# A minibinder for an HTH cro/C1-type protein

The target was an HTH cro/C1-type domain-containing protein from Alphaproteobacteria.

Target sequence: MPNVPVIAHLCSDRFQVAFSAAFGDCVGTYGGDDKITINDLSAATGIKKGTLEAYRDGQFVPRGFVLFQLMEVLPARFTNRLLALIGMGGARKMSPEEIDFHQVAQGAAEYTNAFVAHMADGRIDHVEQIEEIELARKLRDNLEHFLLAHDGPKTGKGDGGKVTNLPKRAGA

Starting binder: SEELRQEMIREAREIRRMLRELLRKLKSGELDGELAGYTKEEQARMTAQAKAALTAAITFLESQ

Folding the sequences together gives this model.
Amino acid sequence: MPNVPVIAHLCSDRFQVAFSAAFGDCVGTYGGDDKITINDLSAATGIKKGTLEAYRDGQFVPRGFVLFQLMEVLPARFTNRLLALIGMGGARKMSPEEIDFHQVAQGAAEYTNAFVAHMADGRIDHVEQIEEIELARKLRDNLEHFLLAHDGPKTGKGDGGKVTNLPKRAGA
Amino acid sequence: SEELRQEMIREAREIRRMLRELLRKLKSGELDGELAGYTKEEQARMTAQAKAALTAAITFLESQ
């Protein structure tokens, strides 16, 4: 089924306001309370202190690569506040060892078995639909986490992704 | 509701896409490193169980 098209409504002013607020939530004078100082953030990212101060003060926003440098170092709430501008959220730092493929395979079986069991009644009621959607979201999250974590250090198949042994293909 | 039904369809399509990718990786040996800490017997059993589960889920989703 085709998806309904979405018309983009985000403007640069709304992004700048949201970025400054998200940045200010994560960057402060003291290093406590889940905040990083400008000095420490500059050291962690290589971004000049004056540039980081301009971000804090709402003078301009980073370019795309610099935004990702900030996302890499800052806590997930920074990324999620920005994603909320476009109706997205729930991003979290991936743990390389938290999802194994047994959990993913078990989740696939659980999802399938739940749907088959619900259909055994000859219909799916509203409560069963909610349960099935929740199982589907859990499985999708675990699949995505596993696949991204497994493939995570790669920069692309053709660019010599350093220590990766991955076979490259369109059908990867 | 119709909204819930459309959400289920969207989720199922994403799951199917990712299950196919996972199954492809499992069949190609790309995931062998994920099993390095297990015995050979455990690796064989875990691989067979995973292939069966993924294949069943993909087949079910394709039939919907």

All structures and outcomes here were computed, and no affinity was measured.

## The binder's long helices

Versus the starting template, Glu7Arg with Met18Gly, both in binder helix 1, was predicted to bind about equally well. Glu7's salt bridge to target Arg137 became a like-charge pairing. Met18 had lain against target Arg140, Leu143, Glu144 and Leu147, whereas glycine only grazed the leucines. These losses did not explain the tie, and the template stayed.

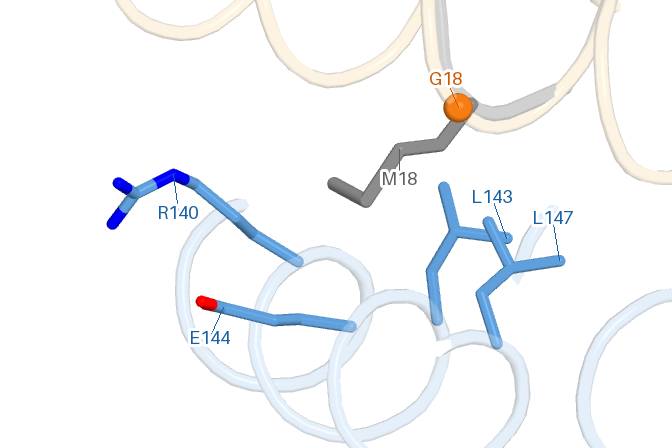
Met18Gly near Arg140, Leu143, Glu144 and Leu147, with the old side chain gray, the new orange and target residues blue. Dashes in these pictures mark polar contacts in a single prediction; a bond that most other predictions lack is treated as absent in the text.

Binding was evaluated for Lys51Gln with Leu54Asn in helix 3, which helped predicted binding. Position 51 had no steady contact either way. Leu54 had brushed target Ala108, but in a shifted pose the asparagine's amide hydrogen-bonded to target Tyr111, and binder Glu11 gained a salt bridge to Arg137. These polar contacts may have helped. Both mutations entered the template.

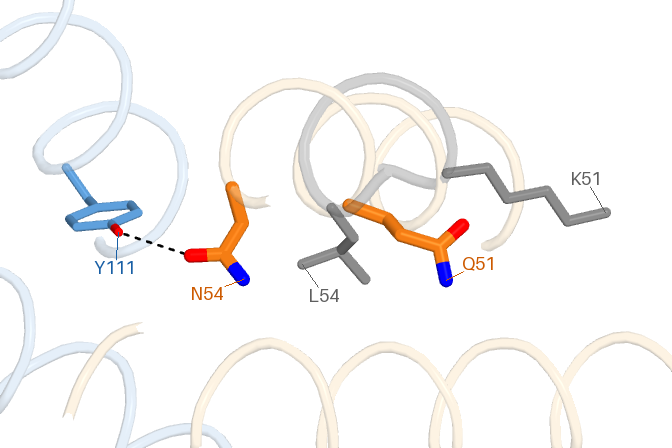
Leu54Asn and Lys51Gln with target Tyr111, the old binder laid onto the new pose.

For the Glu21Ser and Phe60Asn variant, predicted affinity declined sharply. In helix 1, serine kept little of Glu21's contact with target Leu147. In helix 3, Phe60 had covered a patch including target Phe115, Met119 and Ile124, while asparagine met Thr112 and Val116 in a shifted pose. Uncovering that nonpolar patch was a plausible cost.

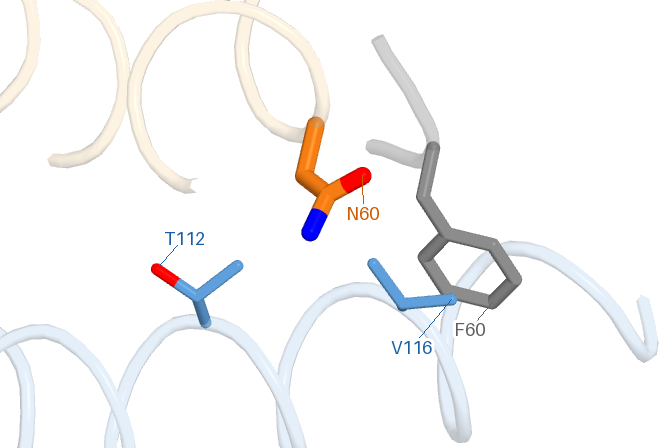
Phe60Asn with target Thr112 and Val116, the old binder laid onto the new pose.

## Along helix 1 and into helix 2

For the Glu7Trp, Leu22Met and Lys25Trp variant, modelled binding to the target deteriorated greatly. The tryptophans removed salt bridges to target Arg137 and Asp151, and Trp25 also left Leu147. Met22 kept leucine's contacts with target Phe146 and Leu147 and added Phe101 and Val104. Since losing the Arg137 bridge had been tolerated earlier, that loss alone seemed an unlikely cause.

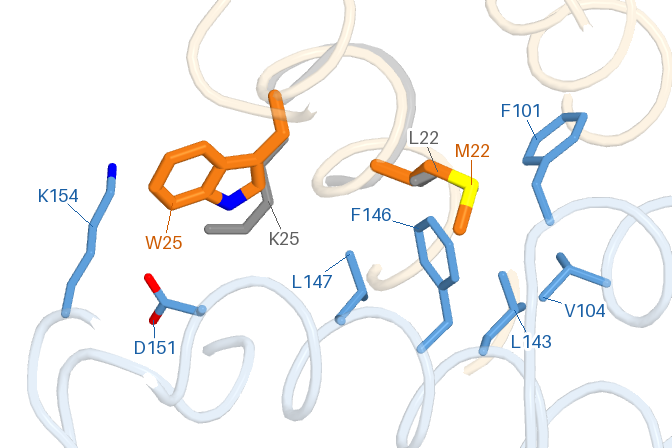
Leu22Met and Lys25Trp with target Phe101, Val104, Phe146, Leu147, Asp151 and Lys154.

Versus the template, Leu4Val with Leu22Asn was predicted to bind far worse. The shorter valine kept target Gln129 but lost His126 and Ile133. Asn22 still lay against target Phe146 and Leu147, which probably suited its polar amide poorly.

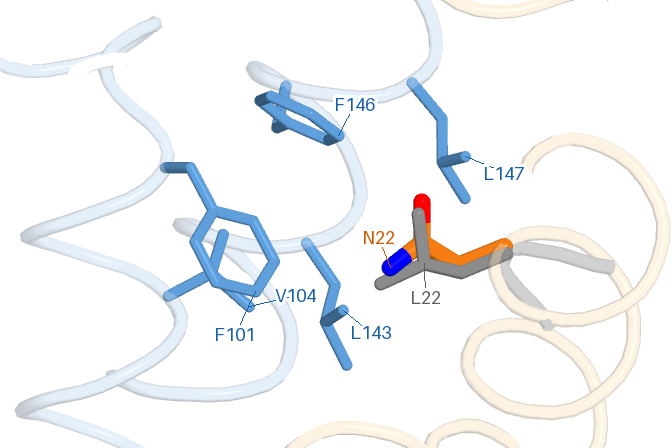
Leu22Asn among target Phe101, Val104, Leu143, Phe146 and Leu147.

Binding was evaluated for Glu14Gln, Ala36Ser and Thr47Val, one in each helix, which together neither helped nor hurt the prediction. Gln14 stayed against target Arg140 and added a hydrogen bond, Ser36 turned a simple contact with Asp100 into a hydrogen bond, and Val47 sat more firmly against Phe101. The extra contacts brought no net benefit, and none of the mutations was kept.

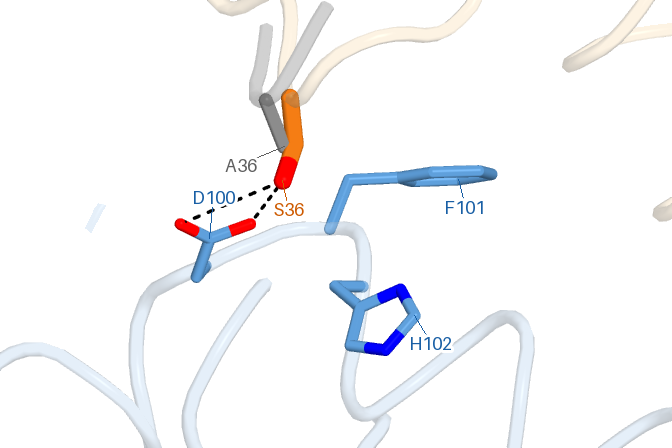
Ala36Ser beside target Asp100, Phe101 and His102.

For the Met8Gln, Met18Leu and Leu26Val variant, predicted affinity improved. Gln8 hydrogen-bonded to target Gln129 and kept methionine's contact with Ile133. Leu18 retained Met18's partners, while Val26 reached target Phe101, where Leu26 had had no steady contact. Binder Leu22 also gained Phe101 and Leu143. Fuller nonpolar packing may have outweighed the loss of Lys25's salt bridge to Asp151. All three mutations joined the template.

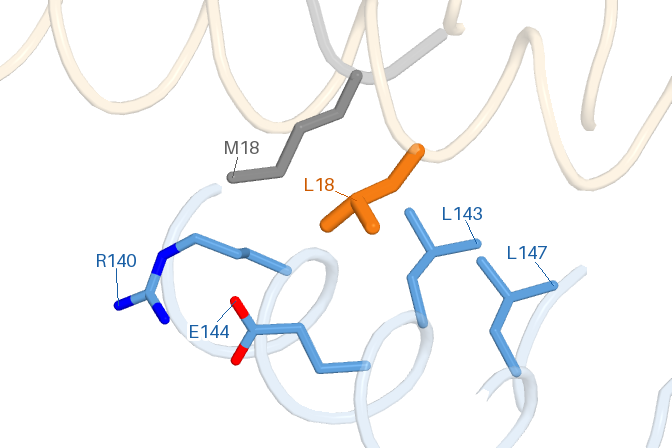
Met18Leu against target Arg140, Leu143, Glu144 and Leu147.

## Helix 2, the loop and the helix ends

For the Glu34Phe, Tyr38Glu and Phe60Glu variant, modelled binding deteriorated. In helix 2, Glu34 had hydrogen-bonded to the backbone of target Phe101 and touched Asp100, Phe146 and His150, of which phenylalanine kept only His150. In the following loop, Glu38 lost tyrosine's hydrogen bond to the His102 backbone. Glu60 remained against target Phe115. The pose shifted, perhaps because those backbone anchors were gone.

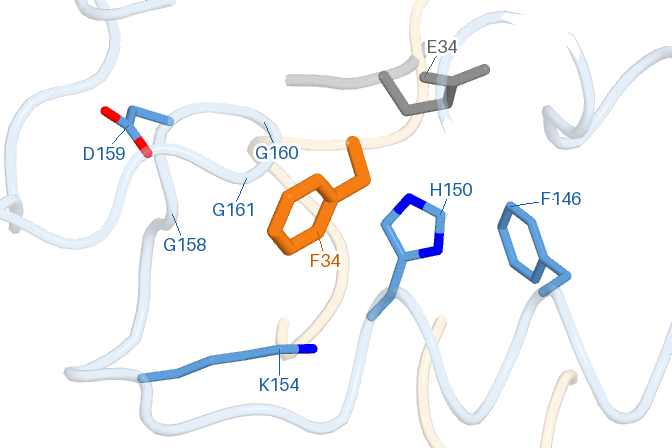
Glu34Phe with target Phe146, His150 and Lys154.

Versus the template, Arg5Leu with Ala52Glu was predicted to bind about as well. Before and after, position 5 only skimmed target Gln129, and position 52 skimmed Thr112. Such marginal sites apparently tolerated changes of charge. The template stayed.

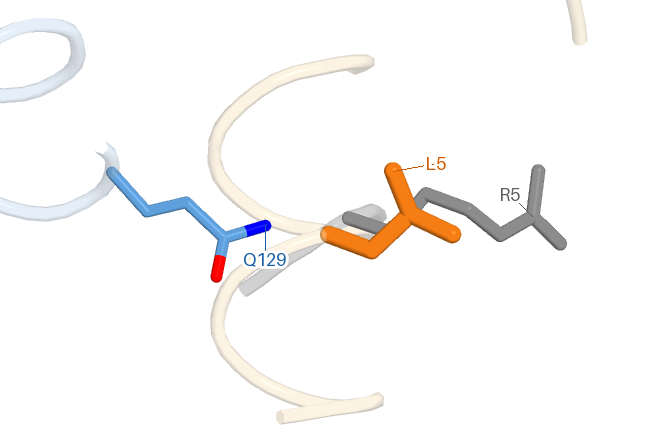
Arg5Leu near target Gln129.

Binding was evaluated for Arg5Ala, Gln8Asn and Thr59Ser, which left the prediction about level. Position 5 remained marginal. Asn8 still touched target Ile133 and hydrogen-bonded to Gln129, now through that residue's backbone, so either amide seemed to serve. Ser59 lost threonine's contact with target Phe115 at no evident cost. None was carried forward.

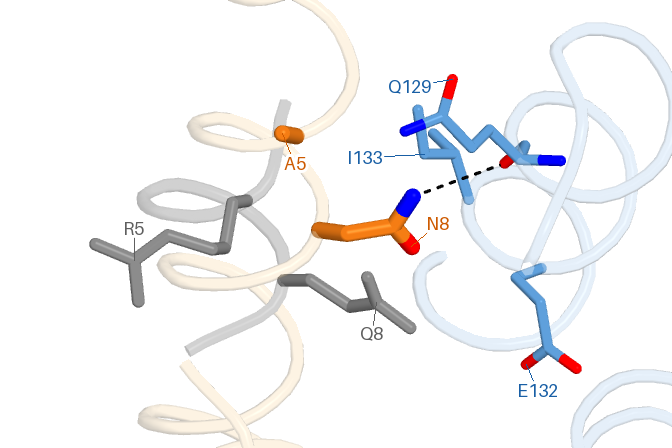
Gln8Asn and Arg5Ala with target Gln129, Glu132 and Ile133.

## The middle of helix 1

For the Leu4Ile and Leu18Asp variant, predicted affinity declined. Ile4 kept target Gln129 but lost His126, Ile130 and Ile133. Asp18 placed a negative charge against target Leu143 and Leu147 and near the like-charged Glu144. Either the lost packing or the misplaced charge could have been responsible.

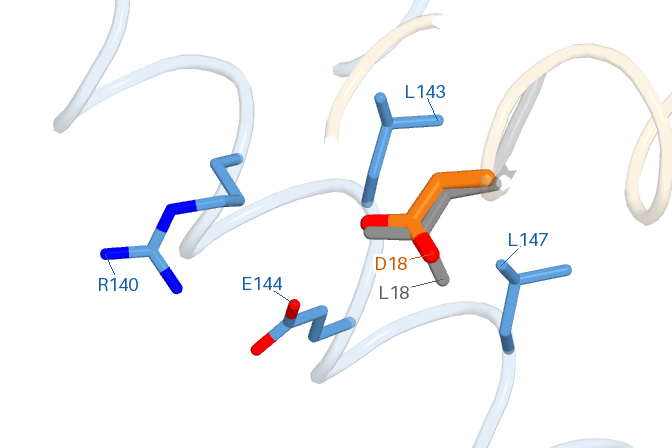
Leu18Asp with target Arg140, Leu143, Glu144 and Leu147.

For the Glu14Tyr, Leu22Arg and Glu34Gly variant, modelled binding deteriorated severely. The complex could not be placed reliably, so the new contacts were unknown. In the template, Glu14 touched target Arg140, Glu34 bonded to the Phe101 backbone, and Leu22 sat among Phe101, Leu143, Phe146 and Leu147. Arginine would probably have suited that hydrophobic site badly.

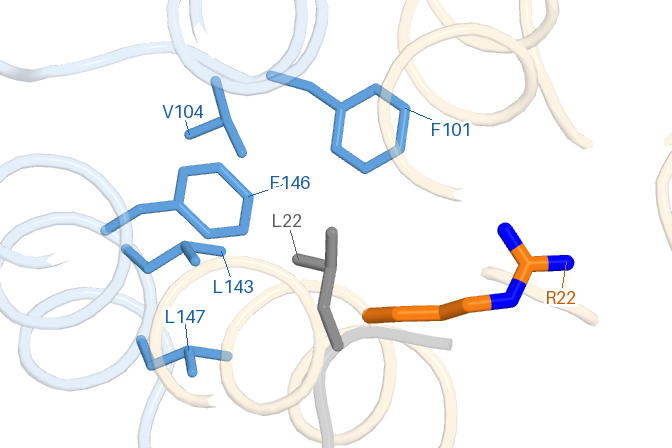
Leu22Arg laid onto the earlier design's pose, with target Phe101, Val104, Leu143, Phe146 and Leu147.

Versus the template, Leu18Tyr with Gln49Ile was predicted to bind worse. Tyr18 kept leucine's partners and hydrogen-bonded to target Glu144. In helix 3, Ile49 added target Ala108 to Ala105 and Ala109. These gains did not explain the decline, although binder Glu11 lost its packing against Ala136 and Arg140, possibly displaced by the added bulk.

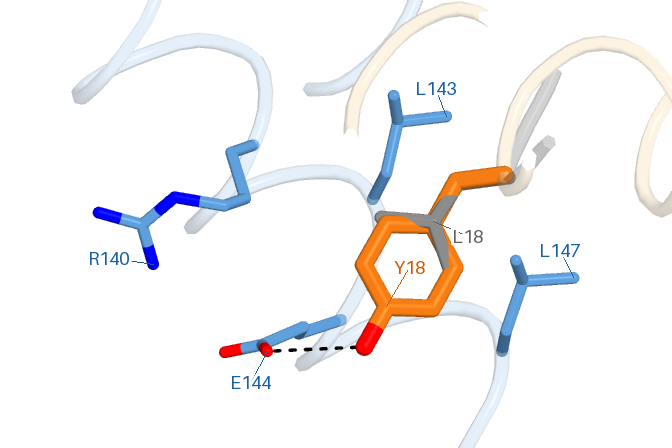
Leu18Tyr with target Arg140, Leu143, Glu144 and Leu147.

Binding was evaluated for Leu18Ile, Leu19Val and Tyr38Phe, which hurt predicted binding. Ile18 lost target Leu147, as did binder Leu22, while Val19 kept Leu143. Lacking tyrosine's hydroxyl, Phe38 left target His102 for Met94, Glu98 and Phe101. Even these conservative mutations seemed to disturb the fit.

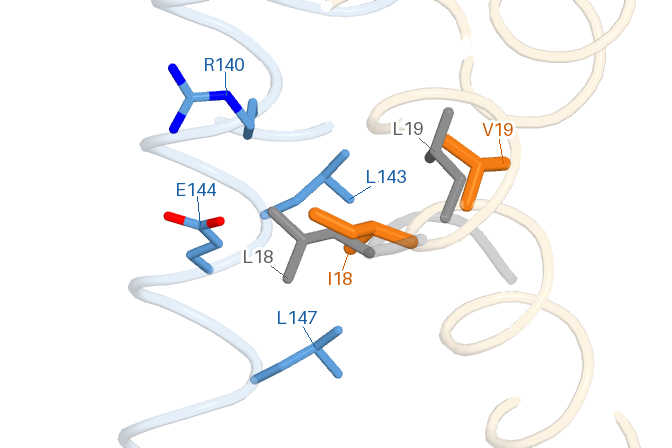
Leu18Ile and Leu19Val with target Arg140, Leu143, Glu144 and Leu147.

## Positions 34 and 38 with helix 1

For the Leu19Ala and Tyr38Lys variant, predicted affinity declined. The small alanine kept only slight contact with target Leu143. Lys38 exchanged tyrosine's hydrogen bond and packing at target His102 for a salt bridge to Asp100, which apparently did not repay the losses.

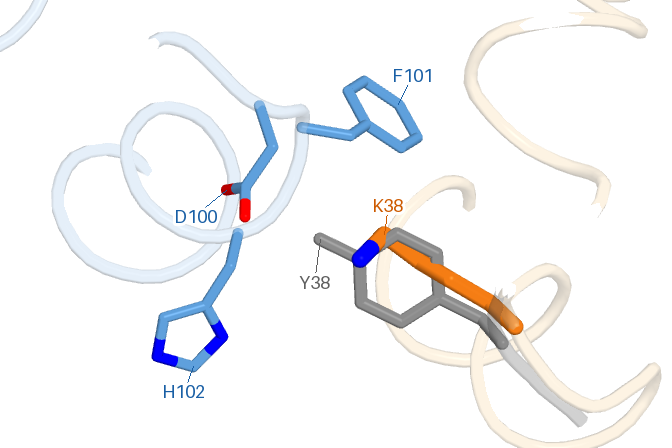
Tyr38Lys beside target Asp100, Phe101 and His102.

For the Ile15Trp, Glu34Leu and Tyr38Asn variant, modelled binding deteriorated greatly. Trp15 kept target Tyr111 and Leu139 but traded Ala136 for Ala108 and Leu143. Leu34 lost the Phe101 backbone bond, and Asn38 hydrogen-bonded to His102 without tyrosine's packing. The pose shifted, and binder Ala53 lost target Ala108 and Thr112, suggesting that the large ring may have crowded helix 3.

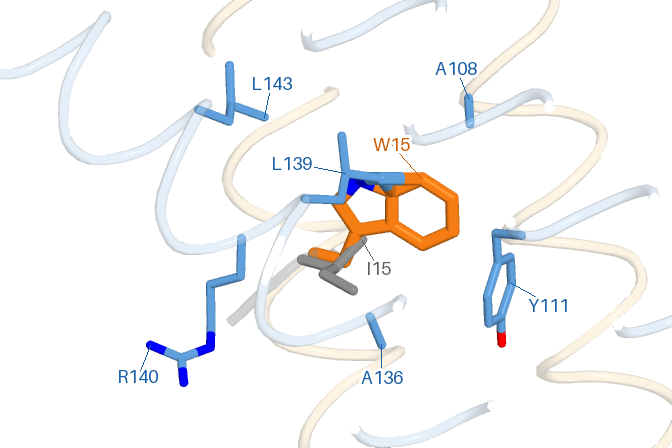
Ile15Trp among target Ala108, Tyr111, Ala136, Leu139, Arg140 and Leu143.

Versus the template, Leu18Ile, Leu22Phe and Glu34Leu together were predicted to bind far worse. Ile18 lost target Leu143 and Leu147, Phe22 lost Phe146 and Leu147, and Leu34 kept only His150. In the shifted pose, binder Leu4 and Glu7 also left Ile133. Nonpolar character alone seemed insufficient without a matching shape.

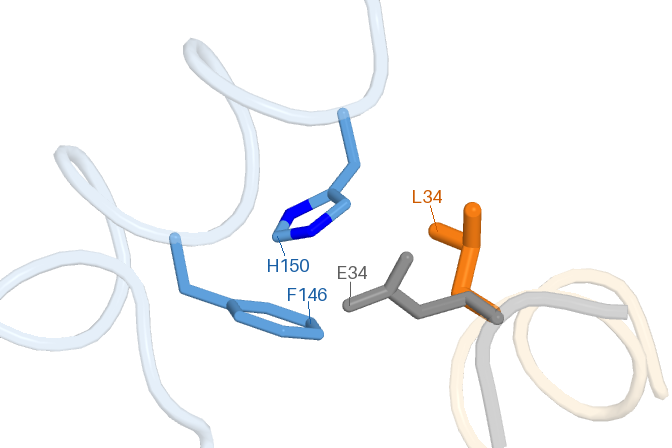
Glu34Leu with target Phe146 and His150, the old binder laid onto the new pose.

## What the target wanted from a binder

The best design carried Met8Gln, Met18Leu, Leu26Val, Lys51Gln and Leu54Asn. It was predicted to bind far better than the start, with a confidently modelled interface.

Final binder: SEELRQEQIREAREIRRLLRELLRKVKSGELDGELAGYTKEEQARMTAQAQAANTAAITFLESQ

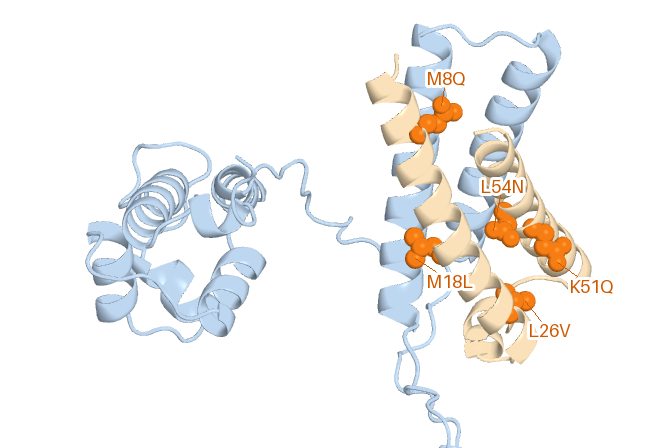
The final complex, with the target pale blue, the binder pale orange and side chains that differ from the start as orange spheres.

Every trial combined mutations, so preferences at single positions remained inferences. The predictions favored medium-sized aliphatic side chains along binder helix 1: Leu4 on target Ile130 and Ile133, Ile15 on Tyr111 and Leu139, Leu18 and Leu19 on Leu143, and Val26 on Phe101. Leu22 sat among target Phe101, Leu143, Phe146 and Leu147, and every variant replacing it fared far worse. Position 18 was less clear, since a glycine variant had tied with methionine.

Around this core, the predictions favored keeping binder Glu34 and Tyr38, which hydrogen-bonded to the target backbone at Phe101 and His102, and Phe60 against target Phe115. They also favored an amide at position 8 beside target Gln129, and the Gln51 and Asn54 pair, although neither of those two held a steady contact in the final model. Binder Glu7 and Glu11 complemented target Arg137, and Glu11 also Arg140, though the Glu7 bridge appeared dispensable.

The predictions argued against charged, polar or bulky replacements in the aliphatic core, against shortening Leu4 or Leu19, and against giving up the backbone hydrogen bonds. Marginal positions such as 5 and 52 tolerated change, and added contacts alone did not reliably improve predicted binding.